An antibody Fv against an archaeal elongation factor 1-beta

An arginine sat in the middle of the site, on a β-strand, with leucines to one side and glutamates nearby. It belonged to the target, elongation factor 1-beta from a Thermoproteota archaeon. All structures and effects on binding described here came from computational prediction, not from experiments.

Target: MIGMARVLSLYRILVPPEVDLDAVKGAIPSALSEIGVQILEIEEAPLAFGVTAIRILLSAPEEEGVTDRIGEALSSIEGVSSVELERESRQG

Starting Fv: VH: QVQLVESGGGVVQPGRSLRLSCAASGFVLSFFSMHWVRQAPGKGLEWVAIIEFDEGEKYYADSVKGRFTISRDNSKNTLHLQMNSLRAEDTAIYYCARSGLFGDEPGYGFRLPVWGQGTTVTVSS VL: QSVLTQPPSVSEAPRQRVTISCSGSSSNIGSYAVNWYQQFPGKAPKLLIYYNNRRASGVSDRFSGSKSGTSASLAISGLQSEDEAYYYCAASDGSGNSYVFGGGTKLTVL

The two are predicted to dock like this:
């Protein structure tokens, strides 16, 4: 059975105040390049103590473990202090 | 391209019902909190209702509570507003609007970065 | 009477600076971030400022927002005729389940 399903996923990325936010945002496409990800939306907001939260909404092929691989790739970006998968949904 | 298009407006008599629709394209509607906002002729903006992203709770302005119902149809990627017991003061342009990605955090509240063009409802006898 | 109070109109000469005030209460501006919307006649509103002082995508740095206590302010510098519009402040209210707008301010550039 051929499926065209994709997974939508929303990640929250925390960036400490001493880290160059533009560098983190610029690294996201290359960190995700091997996963077949489409970046749908990205926003940022201040948190306490100068920490910035980035929320990024992604579309990826529905494959076993894809959201974990995305989370690991985002976590590997230099300067990122944490990554959390906040929402996911199958899109068919 | 993210877009919202309202439909279903028209002229109706007081006490009657009308159902508005809002078609979303370029995003999955159920992934966001969705709102209705209205604007009476020559007046300012008035928030009407929200349905939260997560199968979520629905909240209404006091002026419409008990008469209006917000809902969504995920299979058609559409938002609806069922308007019952319409009154002359419900006459307005009705906009649907979409939240941003940060609208559920304590202290931030709602913000509406995406709007449709509106559909006009006129309630007159 | 709007929950958030704005002056009905303000005016200023081109290239000057204007501020638009927005007064609320502890249940809205005192508890939640303030957003600002711009609306041209016959058009839908457009998000201009969110989280008190952050500019929405594509918004000129001539626009700035601030908040102090239960009041907020939108400032527009280097006024241009294209800035003539209605401006609305907005915030969540009460327990955070509702949203309120100011009455709107008509900006005229003389």
């Amino acid at each position: 059975m051929i499926g065209m399903a994709r997974v939508l996923s929303l990640y929250r990325i925390l960036v400490p105040p001493e880290v160059d936010l533009d560098a983190v945002k610029g690294a996201i496409p290359s960190a995700l390049s091997e996963i077949g990800v489409q970046i749908l939306e990205i926003e940022e907001a201040p948190l306490a103590f100068g920490v910035t939260a980035i929320r990024i909404l992604l579309s990826a092929p529905e494959e076993e473990g894809v959201t974990d691989r995305i989370g690991e790739a985002l976590s590997s970006i230099e300067g990122v202090s944490s990554v959390e998968l906040e929402r996911e949904s199958r899109q068919g | 391209q993210v877009q919202l298009v309202e439909s279903g407006g028209g002229v109706v008599q007081p006490g009657r019902s009308l159902r508005l629709s809002c078609a979303a394209s370029g995003f999955v509607l159920s992934f966001f909190s969705m709102h209705w906002v209205r604007q009476a002729p020559g007046k300012g903006l008035e928030w009407v209702a929200i349905i939260e992203f997560d199968e979520g709770e629905k909240y209404y302005a006091d002026s419409v509570k008990g008469r209006f119902t917000i809902s969504r149809d995920n299979s058609k990627n559409t938002l609806h507003l069922q308007m019952n017991s319409l009154r002359a003061e419900d006459t307005a342009i009705y906009y649907c609007a979409r939240s941003g990605l940060f609208g559920d955090e304590p202290g931030y509240g709602f913000r509406l970065p995406v709007w449709g063009q509106g559909t006009t409802v006129t309630v007159s006898s | 009477q709007s929950v958030l109070t704005q002056p009905p109109s303000v005016s200023e000469a081109p290239r000057q600076r204007v501020t638009i005030s927005c007064s609320g209460s502890s249940s809205n501006i005192g508890s939640y971030a303030v957003n600002w919307y711009q609306q041209f006649p016959g058009k839908a509103p457009k998000l201009l400022i969110y989280y008190n002082n952050r500019r929405a995508s594509g918004v000129s740095d001539r626009f700035s927002g601030s908040k102090s206590g239960t009041s907020a302010s939108l400032a527009i510098s280097g006024l241009q005729s294209e800035d003539e519009a209605y401006y609305y402040c907005a915030a969540s209210d009460g327990s955070g389940n509702s949203y309120v707008f100011g009455g709107g301010t008509k900006l005229t550039v003389l």

Numbering runs sequentially along each chain. Binder residues are marked heavy or light, and unmarked residues belong to the target. The central arginine was R55, reached by the heavy CDR3 loop, while heavy CDR1 lay over L8, L10 and L57. Each design was compared with the reference, the best design so far, which began as the starting Fv.

The first design was heavy V28→T/F31→W/L101→K. Heavy V28 had touched L8 and Q91, and heavy F31 had covered the leucine patch and R87 through S89. Heavy L101 had rested against L10, E41, E43 and R55, its backbone hydrogen-bonding to the last two. As a result of these swaps, predicted affinity fell sharply. The complex could not be modelled reliably. A bulkier ring and a charge near leucines were both plausible causes.

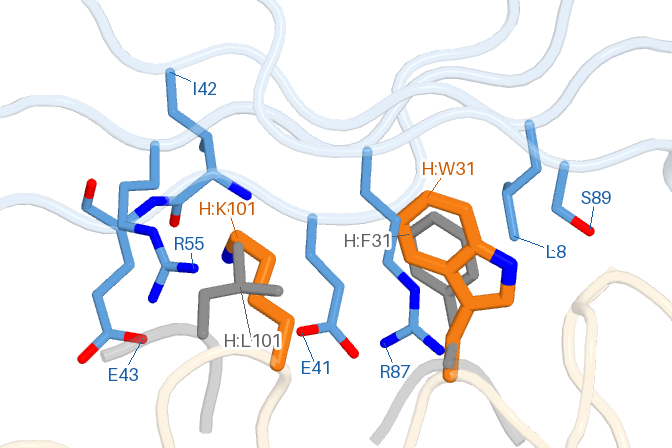
Heavy F31→W/L101→K near L8, E43, R55 and R87, with old side chains gray, new ones orange and target residues blue. In every panel, a dashed line is a polar contact in that particular model; the description keeps to bonds found in a majority of the models.

Next came heavy F102→W/D104→Q/R111→K. Heavy F102 had lain across E43 to A45 and A53 to R55, while heavy D104 and heavy R111 had formed salt bridges with R55 and E43, respectively. The takeaway was that predicted binding held steady. The tryptophan touched only R55, the glutamine found no lasting partner, and the lysine kept the E43 bridge. The phenylalanine's broad footprint apparently mattered less than its size suggested.

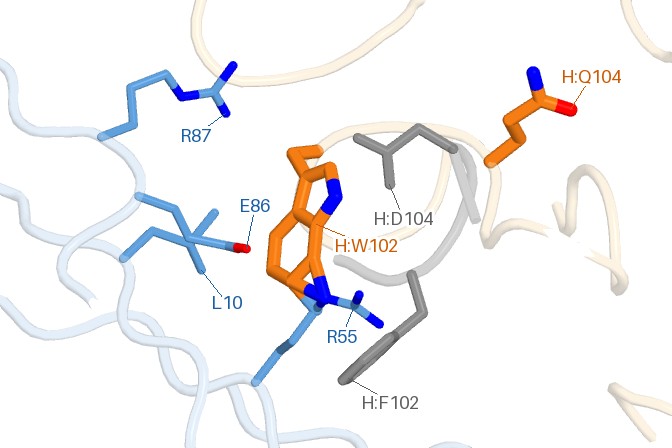
Heavy F102→W/D104→Q near L10, R55 and R87, with the old binder laid onto the new pose.

Heavy F31→I/R98→L/R111→Y replaced the ring on the leucine patch and the arginines paired with E41 and E43. This variant's predicted affinity sank far below the reference. No dependable pose emerged. Removing positive charge opposite the glutamates may have hurt, as may losing the flat ring.

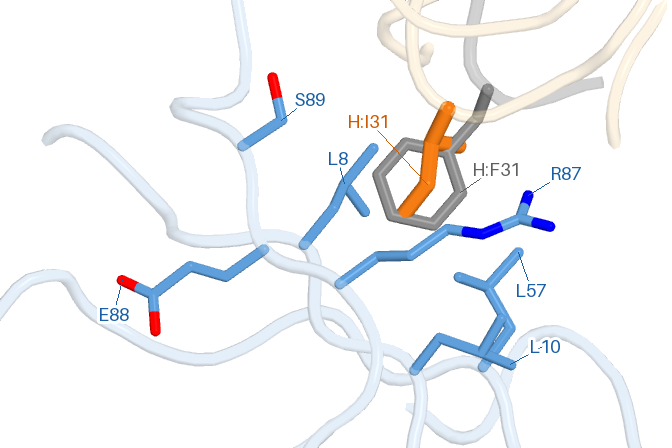
Heavy F31→I beside L8, L10, L57 and R87.

Heavy V28→I/F31→P/L101→Y changed the contact with L8 and Q91, the ring over the leucines, and the leucine beside R55. The outcome was a large predicted loss of binding. The binder's placement became uncertain. Proline restricts the backbone and tyrosine needs more room than leucine, so either could have disturbed the fit.

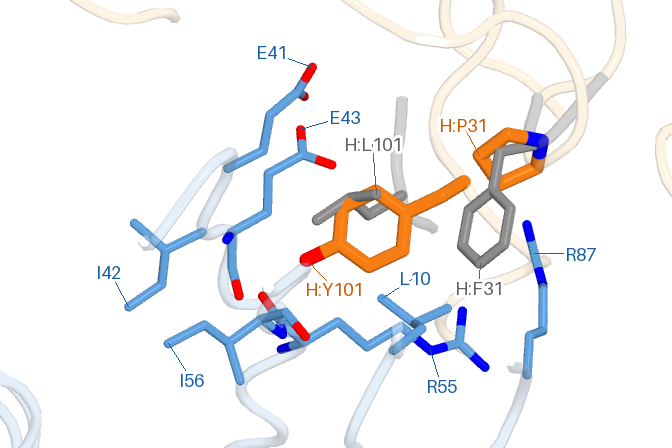
Heavy L101→Y/F31→P near L10, E43, R55 and R87, with the variant laid onto the earlier pose.

Heavy L101→Y/F102→L/Y108→F altered the two neighbors against E43 and R55, plus a tyrosine that touched P46 and hydrogen-bonded to its backbone. With these swaps, modelled affinity dropped steeply. The pose was too uncertain to interpret. Phenylalanine lacks tyrosine's hydroxyl, but suspicion also fell on heavy position 101, changed in several of the losses.

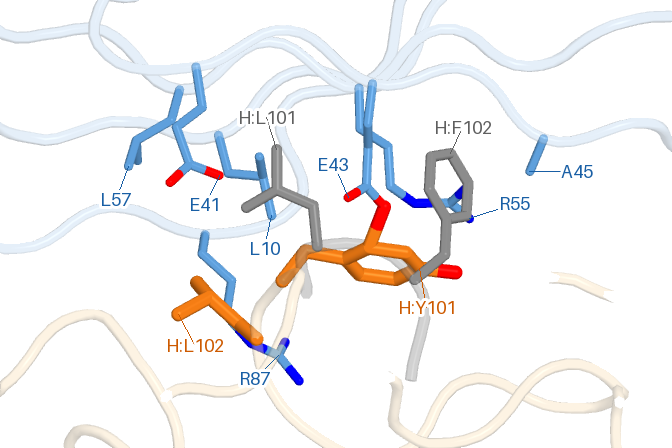
Heavy L101→Y/F102→L near L10, E43, A45 and R55.

In heavy F32→M/L101→R with light Y50→F, the old residues had touched L57, the groove beside R55 and, faintly, E44. Here, predicted binding deteriorated badly. No convincing complex formed in the model. Despite the nearby glutamates, arginine at heavy position 101 may have been repelled by R55, though its effect was not isolated.

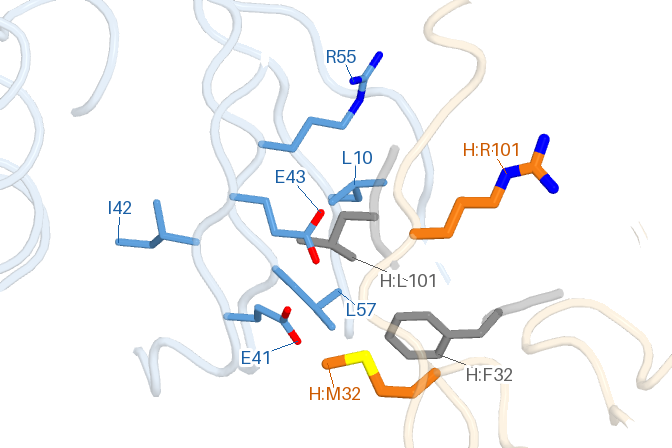
Heavy L101→R/F32→M near L10, E41, R55 and L57.

The next design combined heavy E105→D/Y108→L with light A33→G. The glutamate had bridged R12 and R55, the tyrosine had held P46, and the alanine had no regular contact. This variant's affinity probably stayed level with the reference. The shorter aspartate lost both bridges, the leucine settled on A45, and the glycine stayed clear. Light R54 picked up E44, while heavy F32 left L57 and light Y51 left A45. These peripheral contacts seemed exchangeable.

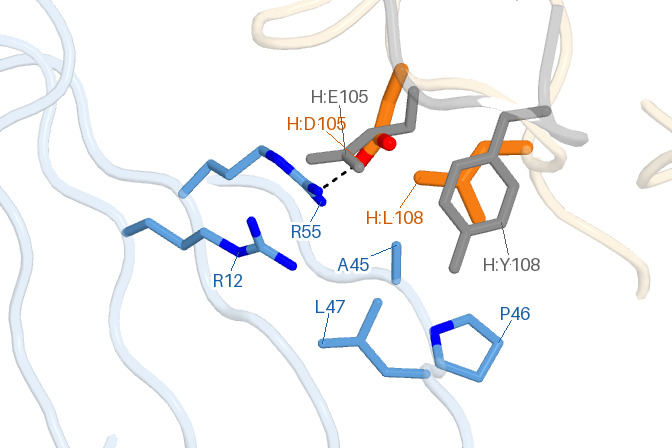
Heavy Y108→L/E105→D near R12, A45, P46 and R55.

Heavy L101→F changed only the leucine nestled among L10, E41, E43 and R55. The outcome was a loss of predicted binding. The variant could not be placed with confidence. Since both side chains are hydrophobic, the problem was probably shape: a rigid ring may not fit where the loop's backbone must approach the target closely.

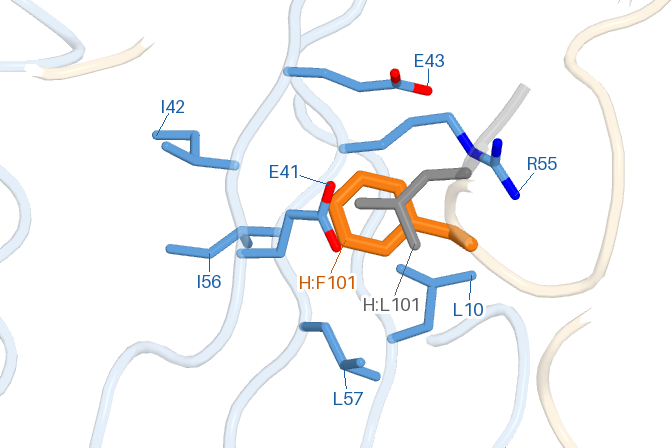
Heavy L101→F among L10, E41, E43, R55 and L57.

Heavy R111→H replaced an arginine that formed a salt bridge with E43. Following this swap, predicted affinity held. Histidine lay against E43 and hydrogen-bonded to it, while heavy Y108 gained A45 and light R54 gained E44. Together with the earlier lysine, this suggested that a hydrogen-bond donor could suffice here without a full charge.

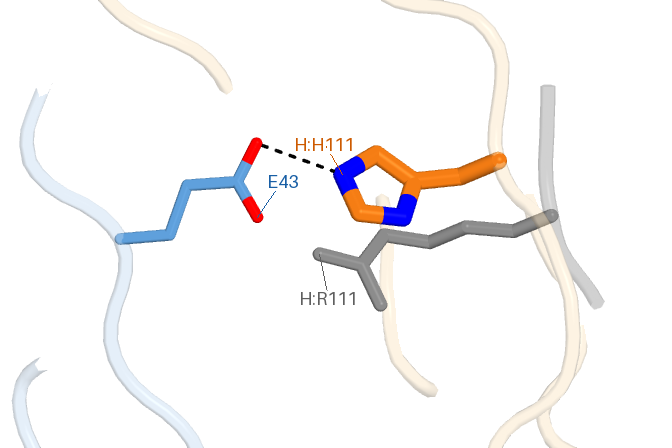
Heavy R111→H beside E43.

Then came heavy V28→I/E105→D with light R54→N. The valine had touched L8 and Q91, the glutamate had bridged R12 and R55, and the arginine had rested on P46. The takeaway was that predicted binding improved greatly, and this design became the reference, carrying all three swaps forward. Isoleucine kept L8, neither aspartate nor asparagine held a steady contact, and heavy Y108 gained A45. The contacts did not explain the gain, and no swap could be credited individually.

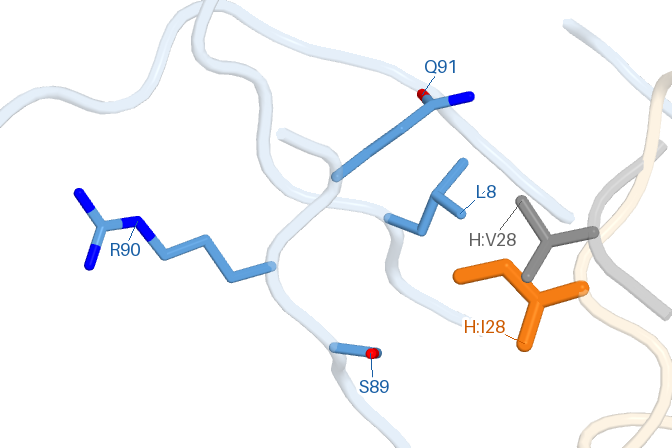
Heavy V28→I near L8, S89, R90 and Q91.

Heavy P106→E changed a CDR3 proline that had no consistent contact with the target. This variant's predicted affinity fell well below the new reference. The glutamate found no partner either, although heavy D105 gained a salt bridge with R55. Proline may have been holding the loop in a useful shape, or a further acid may have been unwelcome in an already acidic stretch.

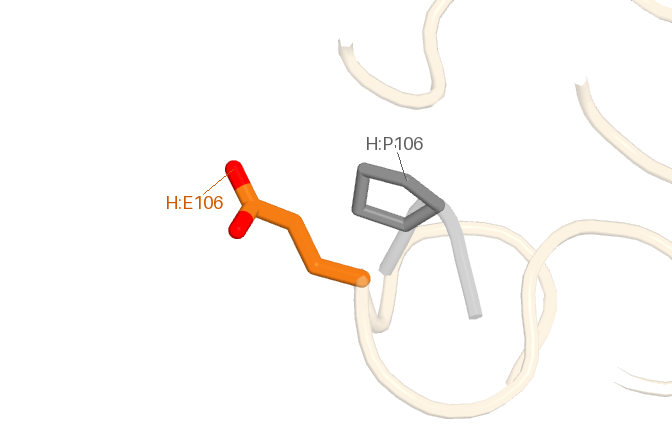
Heavy P106→E, with the old binder laid onto the new pose and no target residue close enough to draw.

Heavy R98→D reversed the charge of the residue paired with E41. The outcome was a large loss of computed binding. Aspartate made no lasting contact, heavy F32 lost E41, and heavy L101 lost I42. Heavy D105 bridged R55 and light N54 reached P46, evidently without compensating. The acidic strand most likely needed a positive partner and disfavored another carboxylate.

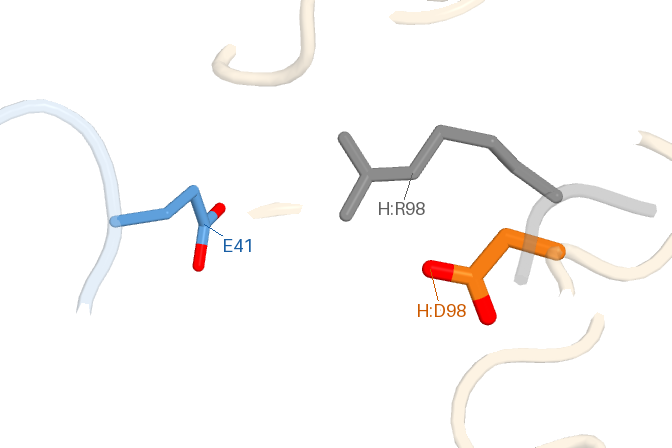
Heavy R98→D beside E41.

Heavy F32→W/F102→M with light Y51→R replaced three aromatics. In this reference they had, respectively, touched E41 and L57, covered the stretch around A45 and R55, and hydrogen-bonded to E43. As a result, predicted affinity decreased sharply. No trustworthy pose remained. Crowding by tryptophan or loss of the tyrosine's bond was possible, but the effects could not be separated.

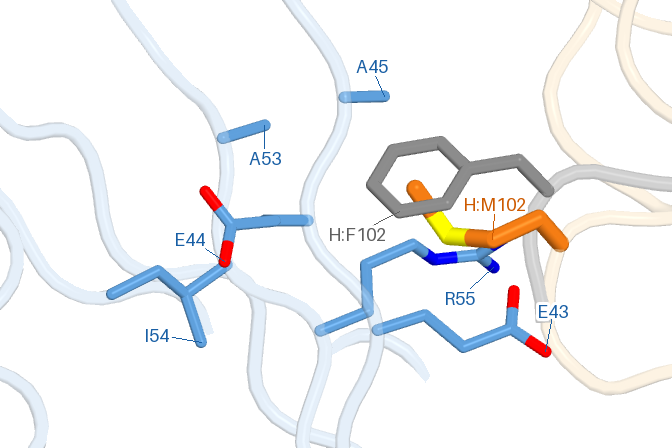
Heavy F102→M near E43, A45, A53 and R55.

Heavy L101→I exchanged the leucine against L10, E41 to E43 and R55 for its isomer. Here, modelled binding deteriorated severely. The binder no longer had a well-defined placement. Isoleucine has the same volume but branches next to the backbone, which could have obstructed the backbone hydrogen bonds to E43 and R55. Again, hydrophobicity alone seemed insufficient.

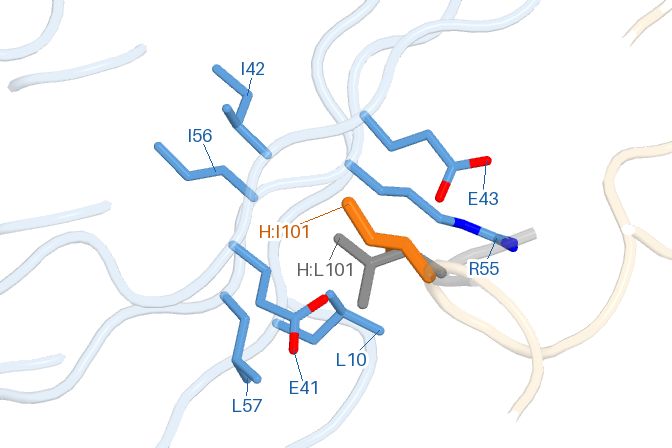
Heavy L101→I among L10, E43, R55 and L57, with the variant laid onto the earlier pose.

Heavy F102→G removed the ring lying on E43 to A45, A53 and R55. This variant's predicted affinity rose above the reference, which it replaced. Glycine only grazed L10 and R55, and the binder shifted. Heavy L101 reached I56, heavy F53 reached L10, and heavy R98 bridged E43. In exchange, heavy I28 left L8, and heavy F31 lost S89 and its backbone bond to R87. Less bulk and more flexibility probably let the loop seat its neighboring leucine better.

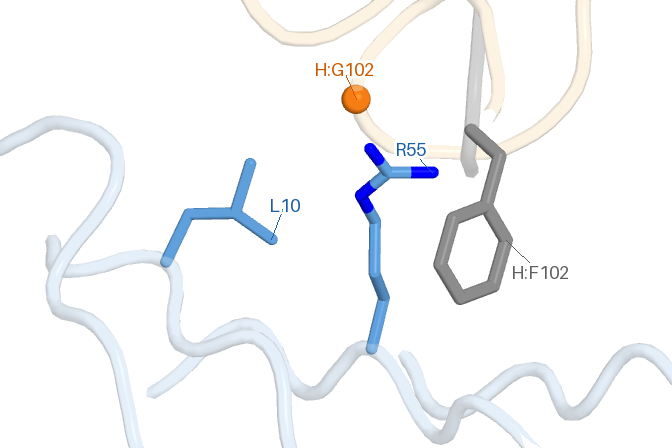
Heavy F102→G near L10 and R55, with the old binder laid onto the new pose.

On that background, heavy L101→Y replaced a leucine now touching L10, E41, E43 and R55 through L57. The outcome was a large loss of predicted binding. Tyrosine kept most of those neighbors and hydrogen-bonded to E41, but lost I56 and the backbone bonds to E43 and R55. Heavy R98 also lost E43, heavy D104 lost R55 and heavy F53 lost L10, while heavy CDR1 regained some contacts. The larger ring seemingly propped the loop away from the target.

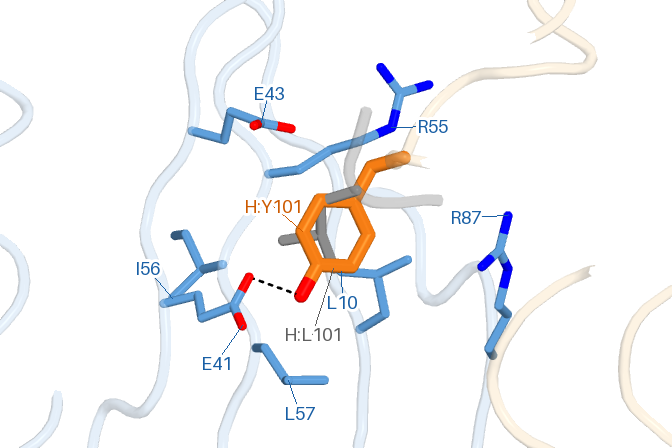
Heavy L101→Y among L10, E41, E43, R55 and I56.

Heavy G102→F/P106→D with light N54→R restored two starting residues and replaced the proline. The glycine had brushed L10 and R55, the proline now rested on R12, and the asparagine touched P46. With these swaps, computed affinity dropped steeply. The pose shifted, phenylalanine returned to its old footprint, arginine bridged E44, and aspartate merely skimmed L47. Heavy R98 lost E43 and heavy D104 lost R55. This agreed with the earlier single swaps at heavy positions 102 and 106, though neither was isolated here.

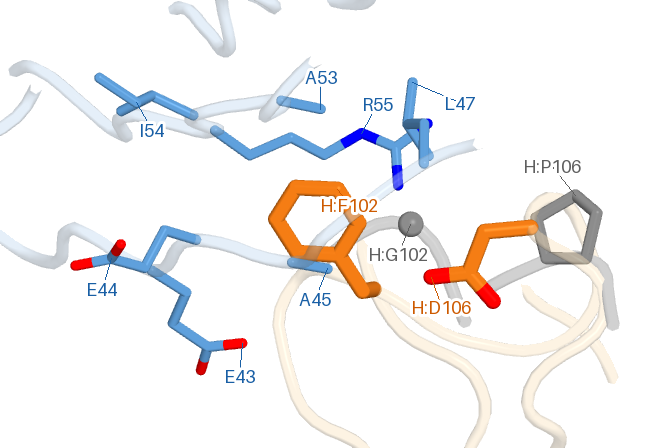
Heavy G102→F/P106→D near E43, A45, L47 and R55, with the old binder laid onto the new pose.

In heavy F31→D/F53→L/D104→T, the first ring had covered L8, L10, L57 and R87. The second had touched L10 and R87, bonding to the latter through the backbone, and the aspartate had made a backbone bond with R55. The takeaway was that predicted binding deteriorated greatly. The new aspartate bridged R87 and hydrogen-bonded to S89, but leucine scarcely reached R87 and threonine made no steady contact. The pose moved, and heavy L101 lost I56 and its backbone bond to R55. New polar contacts probably could not repay uncovering the leucine patch.

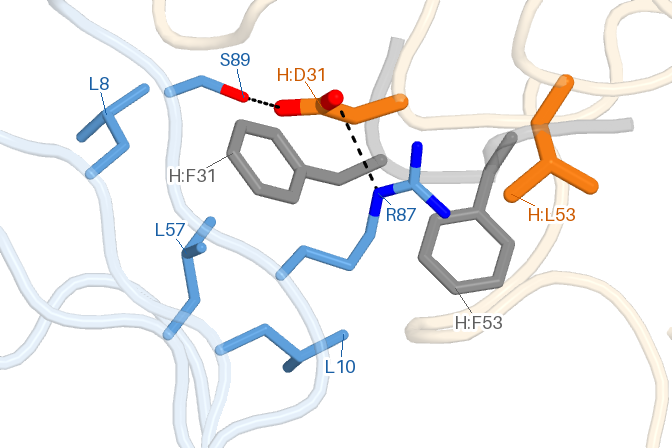
Heavy F31→D/F53→L near L8, L10, L57, R87 and S89.

The best design overall carried heavy V28→I/F102→G/E105→D and light R54→N. It was predicted to bind far better than the start, with a confidently modelled interface.

Final Fv: VH: QVQLVESGGGVVQPGRSLRLSCAASGFILSFFSMHWVRQAPGKGLEWVAIIEFDEGEKYYADSVKGRFTISRDNSKNTLHLQMNSLRAEDTAIYYCARSGLGGDDPGYGFRLPVWGQGTTVTVSS VL: QSVLTQPPSVSEAPRQRVTISCSGSSSNIGSYAVNWYQQFPGKAPKLLIYYNNNRASGVSDRFSGSKSGTSASLAISGLQSEDEAYYYCAASDGSGNSYVFGGGTKLTVL

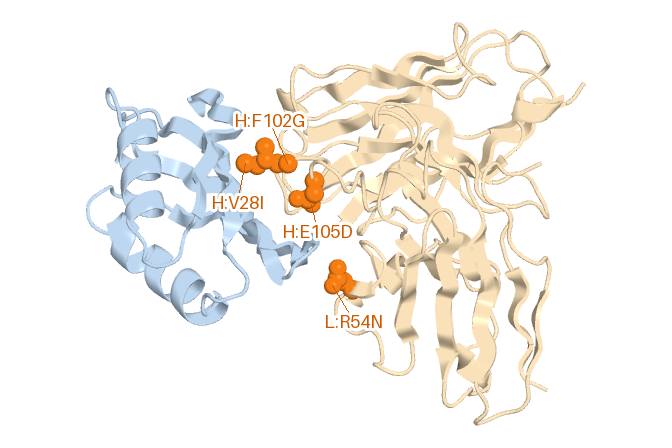
The final complex, with the target pale blue, the binder pale orange and side chains differing from the start as orange spheres.

For this target, the predictions favored leucine at heavy position 101, lying between L10 and the glutamates with its backbone bonded to E43 and R55. Both isoleucine and aromatic rings fared worse there. Next to it they preferred glycine to phenylalanine, and they favored keeping heavy P106, which ended up against R12. The patch of L8, L10 and L57, with adjacent R87, appeared to suit the rings of heavy F31 and heavy F53, although these were only changed alongside other swaps.

Around that core, the predictions favored matching charges: arginine at heavy position 98 facing E41 or E43, and a positive or hydrogen-bonding residue at heavy position 111. In the final model, heavy D105 paired with R12 and R55, and heavy D54 with R87, while heavy Y108 and light CDR2 covered the edge from A45 to A48. The things to avoid were reshaping the central leucine, putting acids at heavy positions 98 or 106, and trading hydrophobic cover or backbone hydrogen bonds for an extra surface salt bridge.